Engineer: The target is a transglutaminase-like domain-containing protein from Campylobacterales.

Target sequence: MNQVRMDDYTKRLSFHLSKGCKKNELCEVQSFLDLVTNIPYKINESIARSSKHVIKQNYGDCDDKSNLLISLLKAKNYEAYFVLVPKHIFVIVHLKNKLKNKKALYVNKKAFYILESTATNSKIGFRFKYNFDEIEAIIDPFKNKKLLIKSLEYK

Starting nanobody, numbered sequentially along the chain: QVQLVESGGGLVQAGGSLRLSCAASGAFSSLIAMTWFRQAPGKEREFVAAVGFKSRRITYLPSVKGRFTISRDNAKNTVYLQMSSLKPEDTAVYYCGGNRYTFSKDPEDINYWGQGTQVTVSS

The predicted pose of the binder on its target:
């Protein structure tokens, strides 16, 4: 009963933002990130509230921008998760194509790029600035499921 | 392989103190954190305290905060749990856990377990 549901507004918004990207994953994901970094929190409180409720029940509070971002990604079937660290949550996303000159967080040997929705001019592949002993969990809030971590690297 | 060996358990009267030790051997340089858990009869394993090695982050179960202190001897790769003001409800088998990848309070995320040490607090 803890699974977050995607609403129709978010699905239409995700489709709209990805329109014209011709399925280029960098274009789509950067468009989602650009939107959430530039839009006031309160515009999408209903979506952020649902995801935030699930996170709060299991892993504490998270910001509305991260909730919106992961919802937009999931609407386009991207594999994405929350990473919980002290007093902060950020999003990681798997891309089929490796980004040049960007490090990825390899979770169970699969590459994930960091999306930081609270930074100005944020770009896909934002720098990981934590120690691994500060990662508390990696979570899919739509399935209310924590990943079992069998390996973790940042390279 | 990492081996964890707990010691220091025993019988103590309420209000008393004990110091538990968890010595890591083998490939212990792969550990990023060590954690204490406890398990009372008929209950699930419960998080007690953890320390992250690089960040030096420490976290406690709220009911033991102020009474228990976790610490690490970097030179010996040993983690301690100093328990003070012990109560009968602290009676449990205490387990040391080691993490390779994350700082987690979930027993399912623990990569290596010790065999446990019994702590019994009499009233």

Analyst: All structures and binding effects here are model predictions, so experiments might show something different.

Engineer: In the first trial, is Y101F predicted to make the binder stick better?

Analyst: No, predicted binding stays roughly where it was, so the parent is unchanged. In the binder's CDR3, Tyr101 lies against target Ile149, Lys150, Ser151 and Leu152 and hydrogen-bonds to the Lys150 backbone. Phenylalanine keeps the packing but loses that bond, which suggests the hydroxyl adds little.

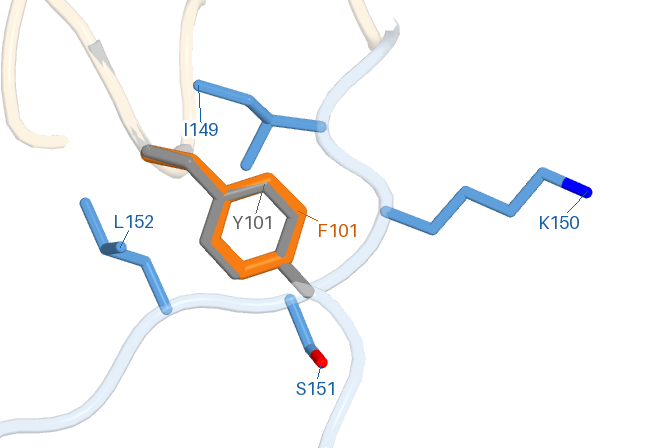
Y101F beside target Ile149, Lys150, Ser151 and Leu152, with the old side chain gray, the new one orange and target residues blue. Dashes in these pictures mark polar contacts in a single prediction; the text goes by what most predictions agree on, which may be fewer bonds.

Engineer: What is the expected impact of S104G on binding strength?

Analyst: Predicted strength increases, and this becomes the parent. Ser104 in CDR3 only grazes target Glu136 and Lys146, and glycine only grazes Ile135. However, binder Glu108 gains a salt bridge with target Lys146. Glycine's backbone freedom may let the loop settle differently.

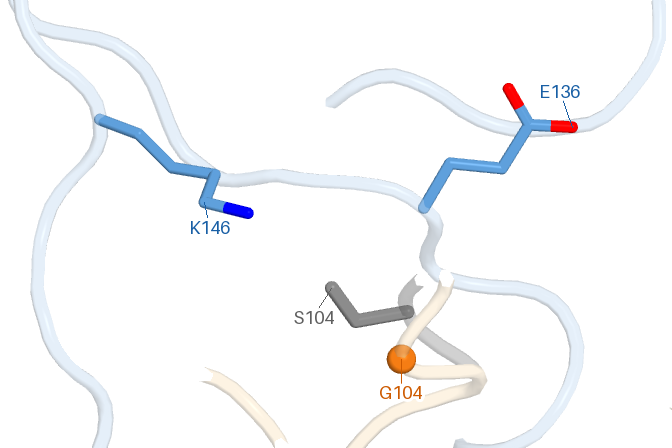
S104G with target Glu136 and Lys146.

Engineer: Does T102I show enhanced affinity over the parent in the model?

Analyst: Yes, predicted affinity is enhanced, and the mutation carries forward. Thr102 in CDR3 rests on target Ile135, while isoleucine reaches Ile149 as well. Replacing a polar hydroxyl with a larger hydrocarbon group plausibly suits this hydrophobic patch.

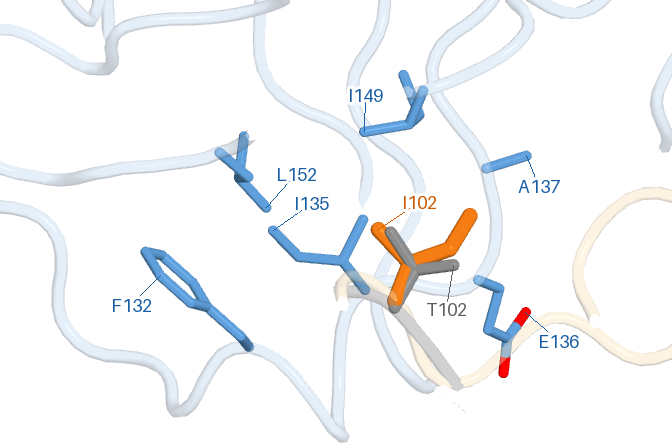
T102I with target residues including Ile135 and Ile149.

Engineer: Is the combination of S55Y, R56M, R57Q and F103Y expected to impair binding?

Analyst: Yes, predicted binding is severely impaired, and the parent stays. In CDR2, Ser55 hydrogen-bonds to target Asp133, Arg56 scarcely reaches it, and Arg57 forms a salt bridge with Glu136. Phe103 in CDR3 rests on Asp133 and makes a backbone hydrogen bond with Ile135. The variant cannot be placed reliably on the target, so its contacts are unknown and no single mutation can be blamed.

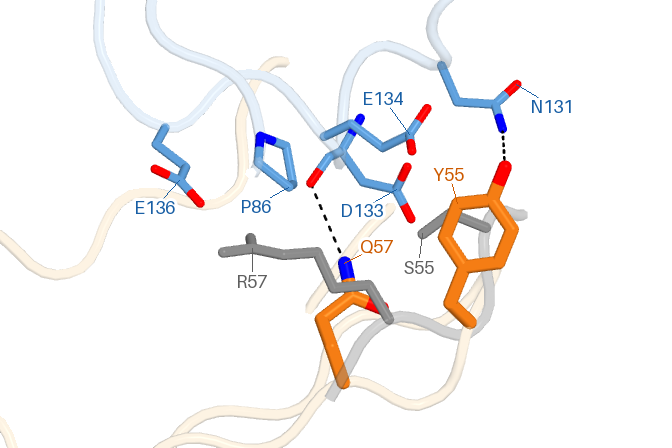
S55Y and R57Q with target Pro86, Asn131, Asp133, Glu134 and Glu136.

Engineer: Should E108Q make the binder stick better, according to the predictions?

Analyst: No, predicted binding hardly moves, and Glu108 remains. This CDR3 residue brushes target Leu148, and glutamine packs against it more fully. Removing the charge has little net effect, so the salt bridge that appeared with S104G seems dispensable.

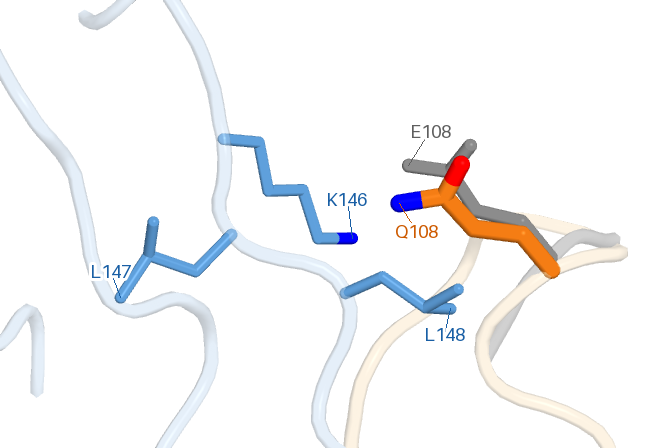
E108Q with target Lys146, Leu147 and Leu148.

Engineer: How does S55N affect computed binding strength?

Analyst: Computed strength decreases sharply, so Ser55 stays. Serine hydrogen-bonds to target Asp133 through both its backbone and its side chain, and it lies against Glu134. Asparagine keeps only the backbone bond. Being polar is apparently not enough here, where a short hydroxyl seems to have just the right reach to the carboxylate.

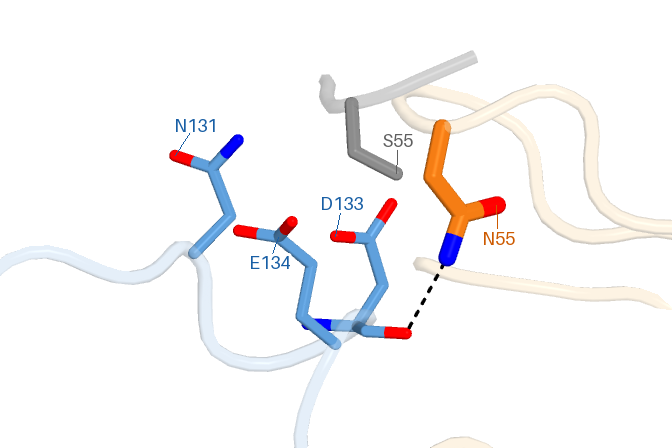
S55N with target Asn131, Asp133 and Glu134.

Engineer: Does the D109Q variant have higher predicted affinity than the parent?

Analyst: No, predicted affinity is comparable, and the mutation is not kept. Asp109 in CDR3 forms a salt bridge with target Lys146. Glutamine instead hydrogen-bonds to the backbone of Leu147 and Ile149 and lies against Leu148. The new contacts may roughly offset the lost charge pair.

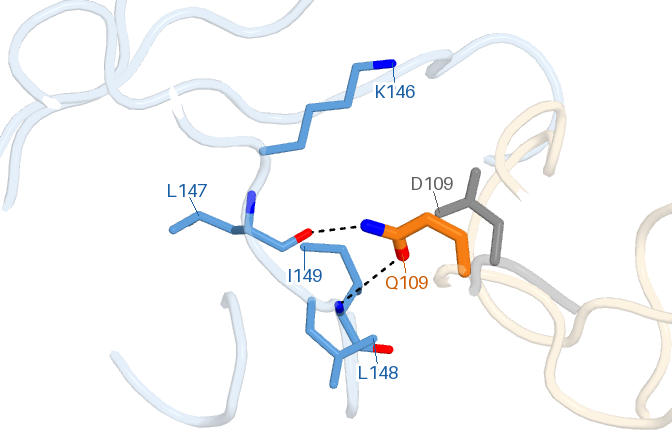
D109Q with target Lys146, Leu147, Leu148 and Ile149.

Engineer: Does I32L impair binding in the model?

Analyst: Yes, modelled binding is impaired, so Ile32 remains. This CDR1 residue sits against target Phe132 and Asp133, and leucine does too, so the contacts don't explain the drop. Isoleucine branches closer to the backbone, and that shape may fit better.

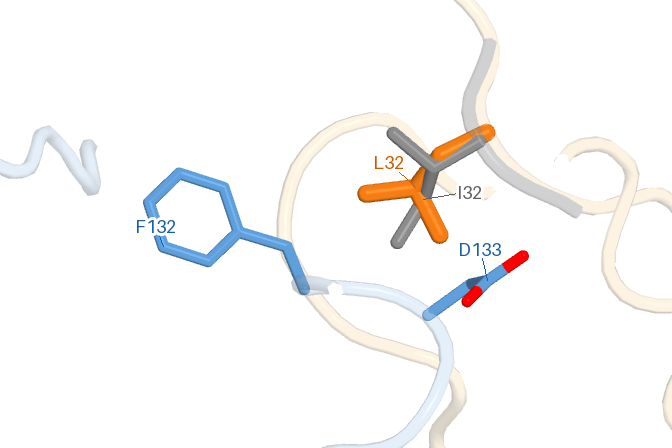
I32L with target Phe132 and Asp133.

Engineer: Is S55K expected to help the binder hold on to the target?

Analyst: No, it makes predicted binding much worse, and the parent stands. Lysine keeps the backbone bond to target Asp133 and the contact with Glu134, and it adds packing on Asn131. But it loses serine's side-chain hydrogen bond and forms no salt bridge, despite the acidic neighbors. Asparagine loses that same bond, which strengthens the case that it matters.

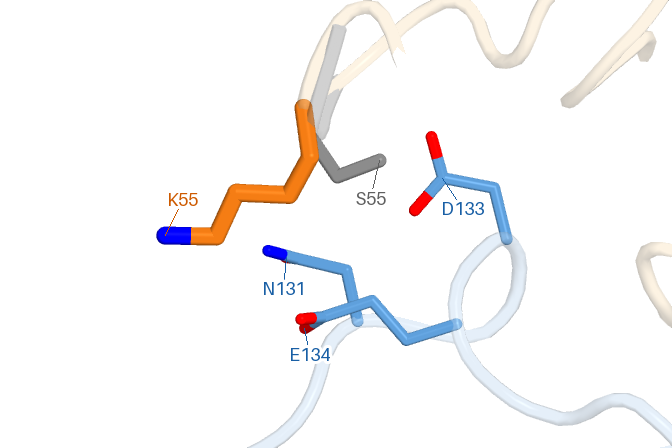
S55K with target Asn131, Asp133 and Glu134.

Engineer: What is the predicted impact of S55R, R56M, Y101Q and F103Y together?

Analyst: Predicted binding strength falls steeply, and none is kept. The variant has no dependable modelled position. It replaces the Ser55 hydroxyl that engages target Asp133, the peripheral Arg56, the Tyr101 ring lying along Ile149 to Leu152, and Phe103 beside Asp133. Losing Ser55 could be enough, given the single mutations there, but the others may contribute.

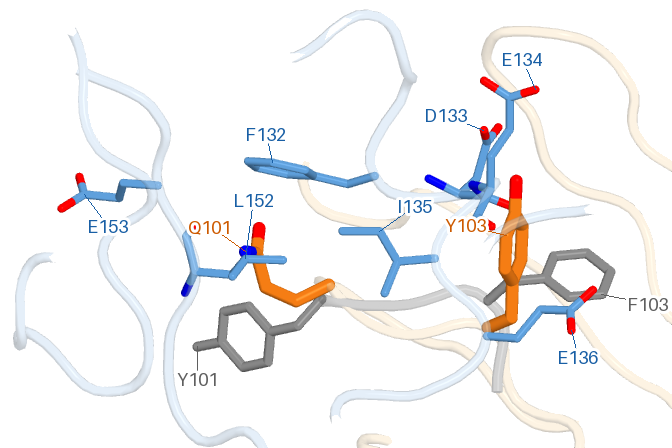
Y101Q and F103Y, laid onto the parent's pose, with target residues including Asp133, Ile135 and Leu152.

Engineer: Does I102V show enhanced computed affinity over the parent?

Analyst: No, computed affinity is diminished, so Ile102 stays. Valine still touches target Ile135 and Ile149, but it is a carbon shorter and probably fills the space less well. That fits the earlier result, since threonine is about the size of valine and also does worse than isoleucine.

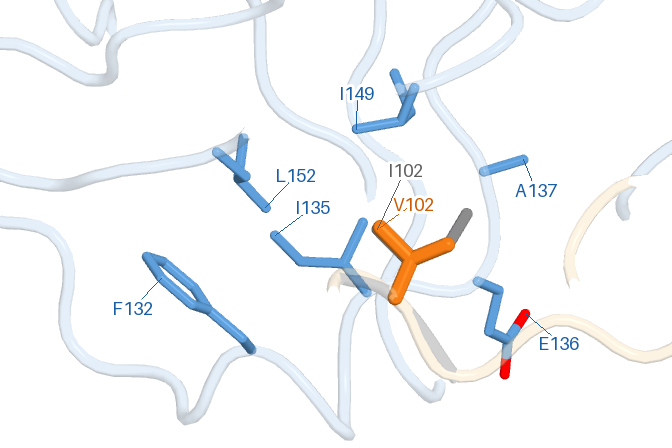
I102V with target residues including Ile135 and Ile149.

Engineer: Is R57Y predicted to impair binding?

Analyst: No, predicted binding is left about intact, though the parent keeps Arg57. Arginine lies against target Pro86 and Glu136 and forms a salt bridge with the latter. Tyrosine preserves that packing, adds Glu134, and hydrogen-bonds to Glu136 instead. Elsewhere, binder Phe103 gains a backbone bond with target Phe132 and packing on Glu134, while binder Gly104 gains a backbone bond with Ile135. The charge seems replaceable in this parent, but the extra contacts bring no net gain.

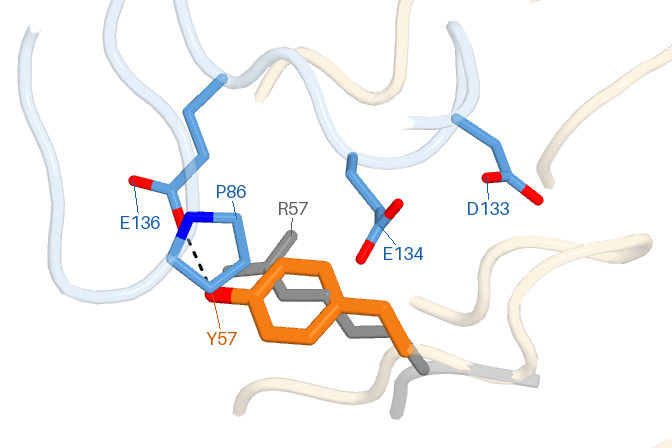
R57Y with target Pro86, Asp133, Glu134 and Glu136.

Engineer: Do G52R, N99L, Y101L and G104S together make the binder stick better in the model?

Analyst: Yes, they improve predicted binding, and all four enter the new parent. Gly52 in CDR2 hardly reaches target Asp133. Arginine there hydrogen-bonds to the Asp133 backbone, packs against Asp133 and Glu136, and forms a salt bridge with Glu136. Binder Arg57 shifts its packing and salt bridge from Glu136 to Glu134, so each glutamate now has a positive partner.

In CDR3, position 99 makes no lasting target contact as asparagine or leucine. Leu101 keeps target Ile149 and Lys150 but gives up Ser151, Leu152 and tyrosine's hydrogen bond. Position 104 returns to serine, just brushing Lys146. Binder Ile32 also loses target Phe132. The added charge pairing is an attractive explanation, but no variant isolates it.

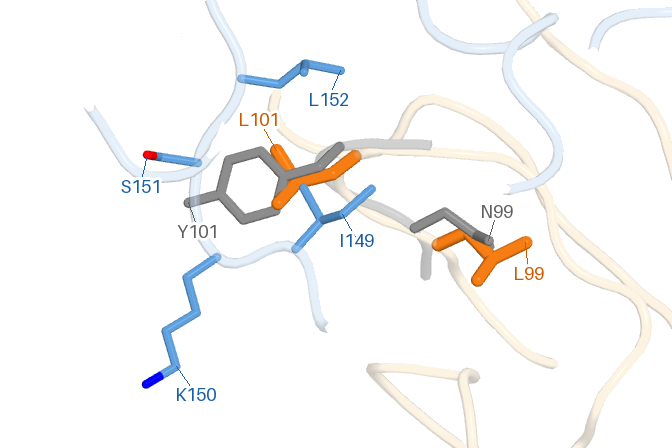
Y101L and N99L with target Ile149, Lys150, Ser151 and Leu152.

Engineer: What do R52I, F53L, R57E and L101I do to expected binding strength?

Analyst: Expected strength decreases greatly, so the parent holds. No trustworthy pose emerges. The mutations remove the arginines paired with target Glu136 and Glu134 and put a negative charge near those acids, which could be repulsive. They also alter Phe53, whose backbone bonds to Asp133, and Leu101, which rests on Ile149 and Lys150. Their effects cannot be separated.

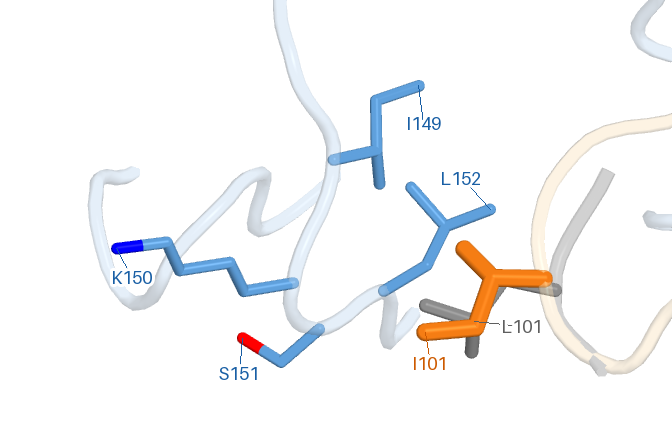
L101I, laid onto the parent's pose, with target Ile149, Lys150, Ser151 and Leu152.

Engineer: Does a variant with I32L, R57Y, L101Y and I102S have enhanced predicted affinity?

Analyst: No, predicted affinity is greatly diminished, and the variant is dropped. Its placement is too uncertain to assign contacts. In the parent, Ile32 touches target Asp133, Arg57 pairs with Glu134, Leu101 covers Ile149 and Lys150, and Ile102 rests on Ile135. Tyrosine is acceptable at 57 and at 101 in earlier designs, whereas I32L and a smaller residue at 102 each hurt. That makes I32L and I102S the likelier causes, though the parent has since changed.

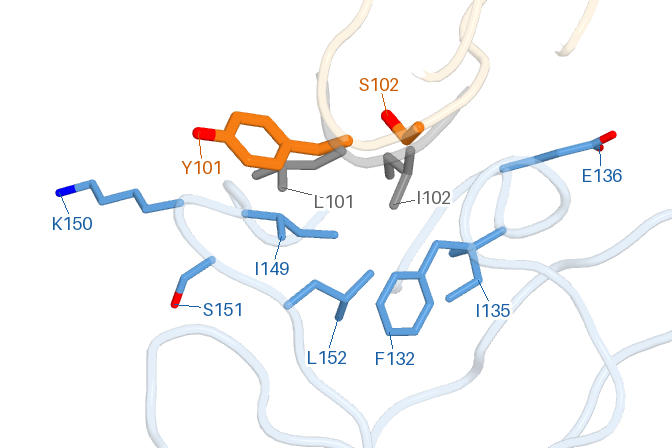
I102S and L101Y, laid onto the parent's pose, with target residues including Ile135, Ile149 and Lys150.

Engineer: Do R57K, L101A, I102V and D109E impair modelled binding?

Analyst: Yes, modelled binding is badly impaired, with no reliable pose, and the parent is retained. Lysine and glutamate preserve the charges that pair with target Glu134 and Lys146, but they change the reach and geometry. Alanine and valine shrink the side chains resting on Ile149, Lys150 and Ile135. Reduced hydrophobic packing may contribute, although only I102V has a result of its own, in an earlier parent.

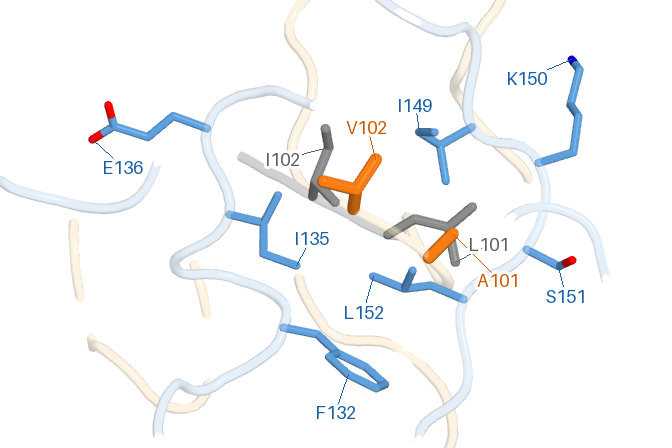
L101A and I102V with target residues including Ile135, Ile149 and Lys150.

Engineer: Are I32H, F53Y, L101D and F103R predicted to make the binder stick better?

Analyst: No, they make predicted binding far worse, and none is adopted. The model finds no convincing arrangement. In the parent, Ile32 lies against target Asp133, Leu101 lies against Ile149 and Lys150, and the backbones of Phe53 and Phe103 bond to Asp133 and Ile135 respectively. Each replacement is more polar, and burying new charges could be costly, but the individual effects are unknown.

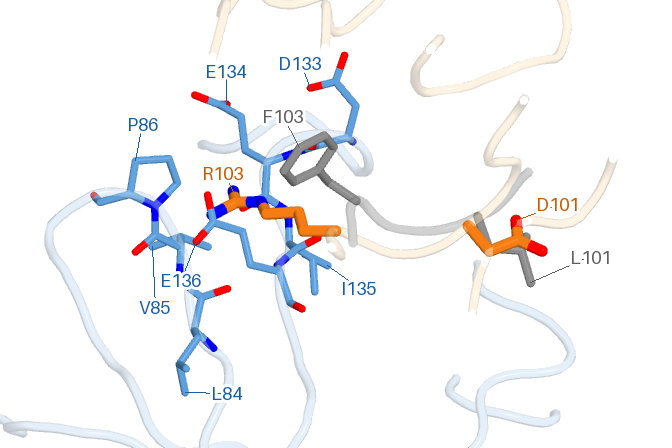
L101D and F103R, laid onto the parent's pose, with target residues including Pro86, Asp133, Glu134 and Ile135.

Engineer: Which design comes out best overall?

Analyst: It is the parent established in trial 13, which differs from the start by G52R, N99L, Y101L and T102I. Its predicted binding is far better than the starting design's, and its interface is modelled with confidence.

Final sequence: QVQLVESGGGLVQAGGSLRLSCAASGAFSSLIAMTWFRQAPGKEREFVAAVRFKSRRITYLPSVKGRFTISRDNAKNTVYLQMSSLKPEDTAVYYCGGLRLIFSKDPEDINYWGQGTQVTVSS

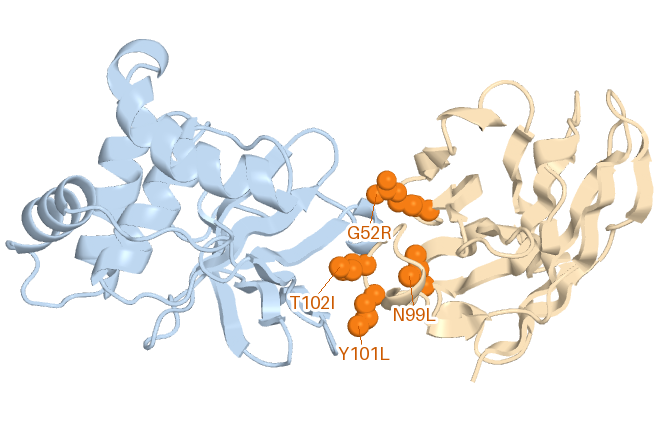
The whole final complex, with the target pale blue, the binder pale orange and side chains that differ from the start as orange spheres.

Engineer: What does this target want from a binder?

Analyst: The predictions favor a CDR2 that wraps target Asp133 with backbone hydrogen bonds from binder Phe53, Lys54 and Ser55, plus the small Ser55 hydroxyl. The best design sets binder Arg52 and Arg57 against target Glu136 and Glu134, although Arg52 arrives with other mutations and tyrosine can serve at 57 in an earlier parent.

In CDR1, isoleucine is favored over leucine at 32. In CDR3, the predictions favor isoleucine at 102 against target Ile135, a sizeable hydrophobic or aromatic side chain at 101 over Ile149 and Lys150, and the Phe103 backbone bond to Ile135. Binder Asp106 and Asp109 pair with target Lys146, though glutamine is tolerated at 109, as it is at 108.

The clearest things to avoid are longer side chains in place of Ser55 and smaller ones at 102. Replacing several interface residues at once is also risky, since the only combination predicted to help leaves Ile32, Ser55, Arg57, Ile102 and Phe103 in place.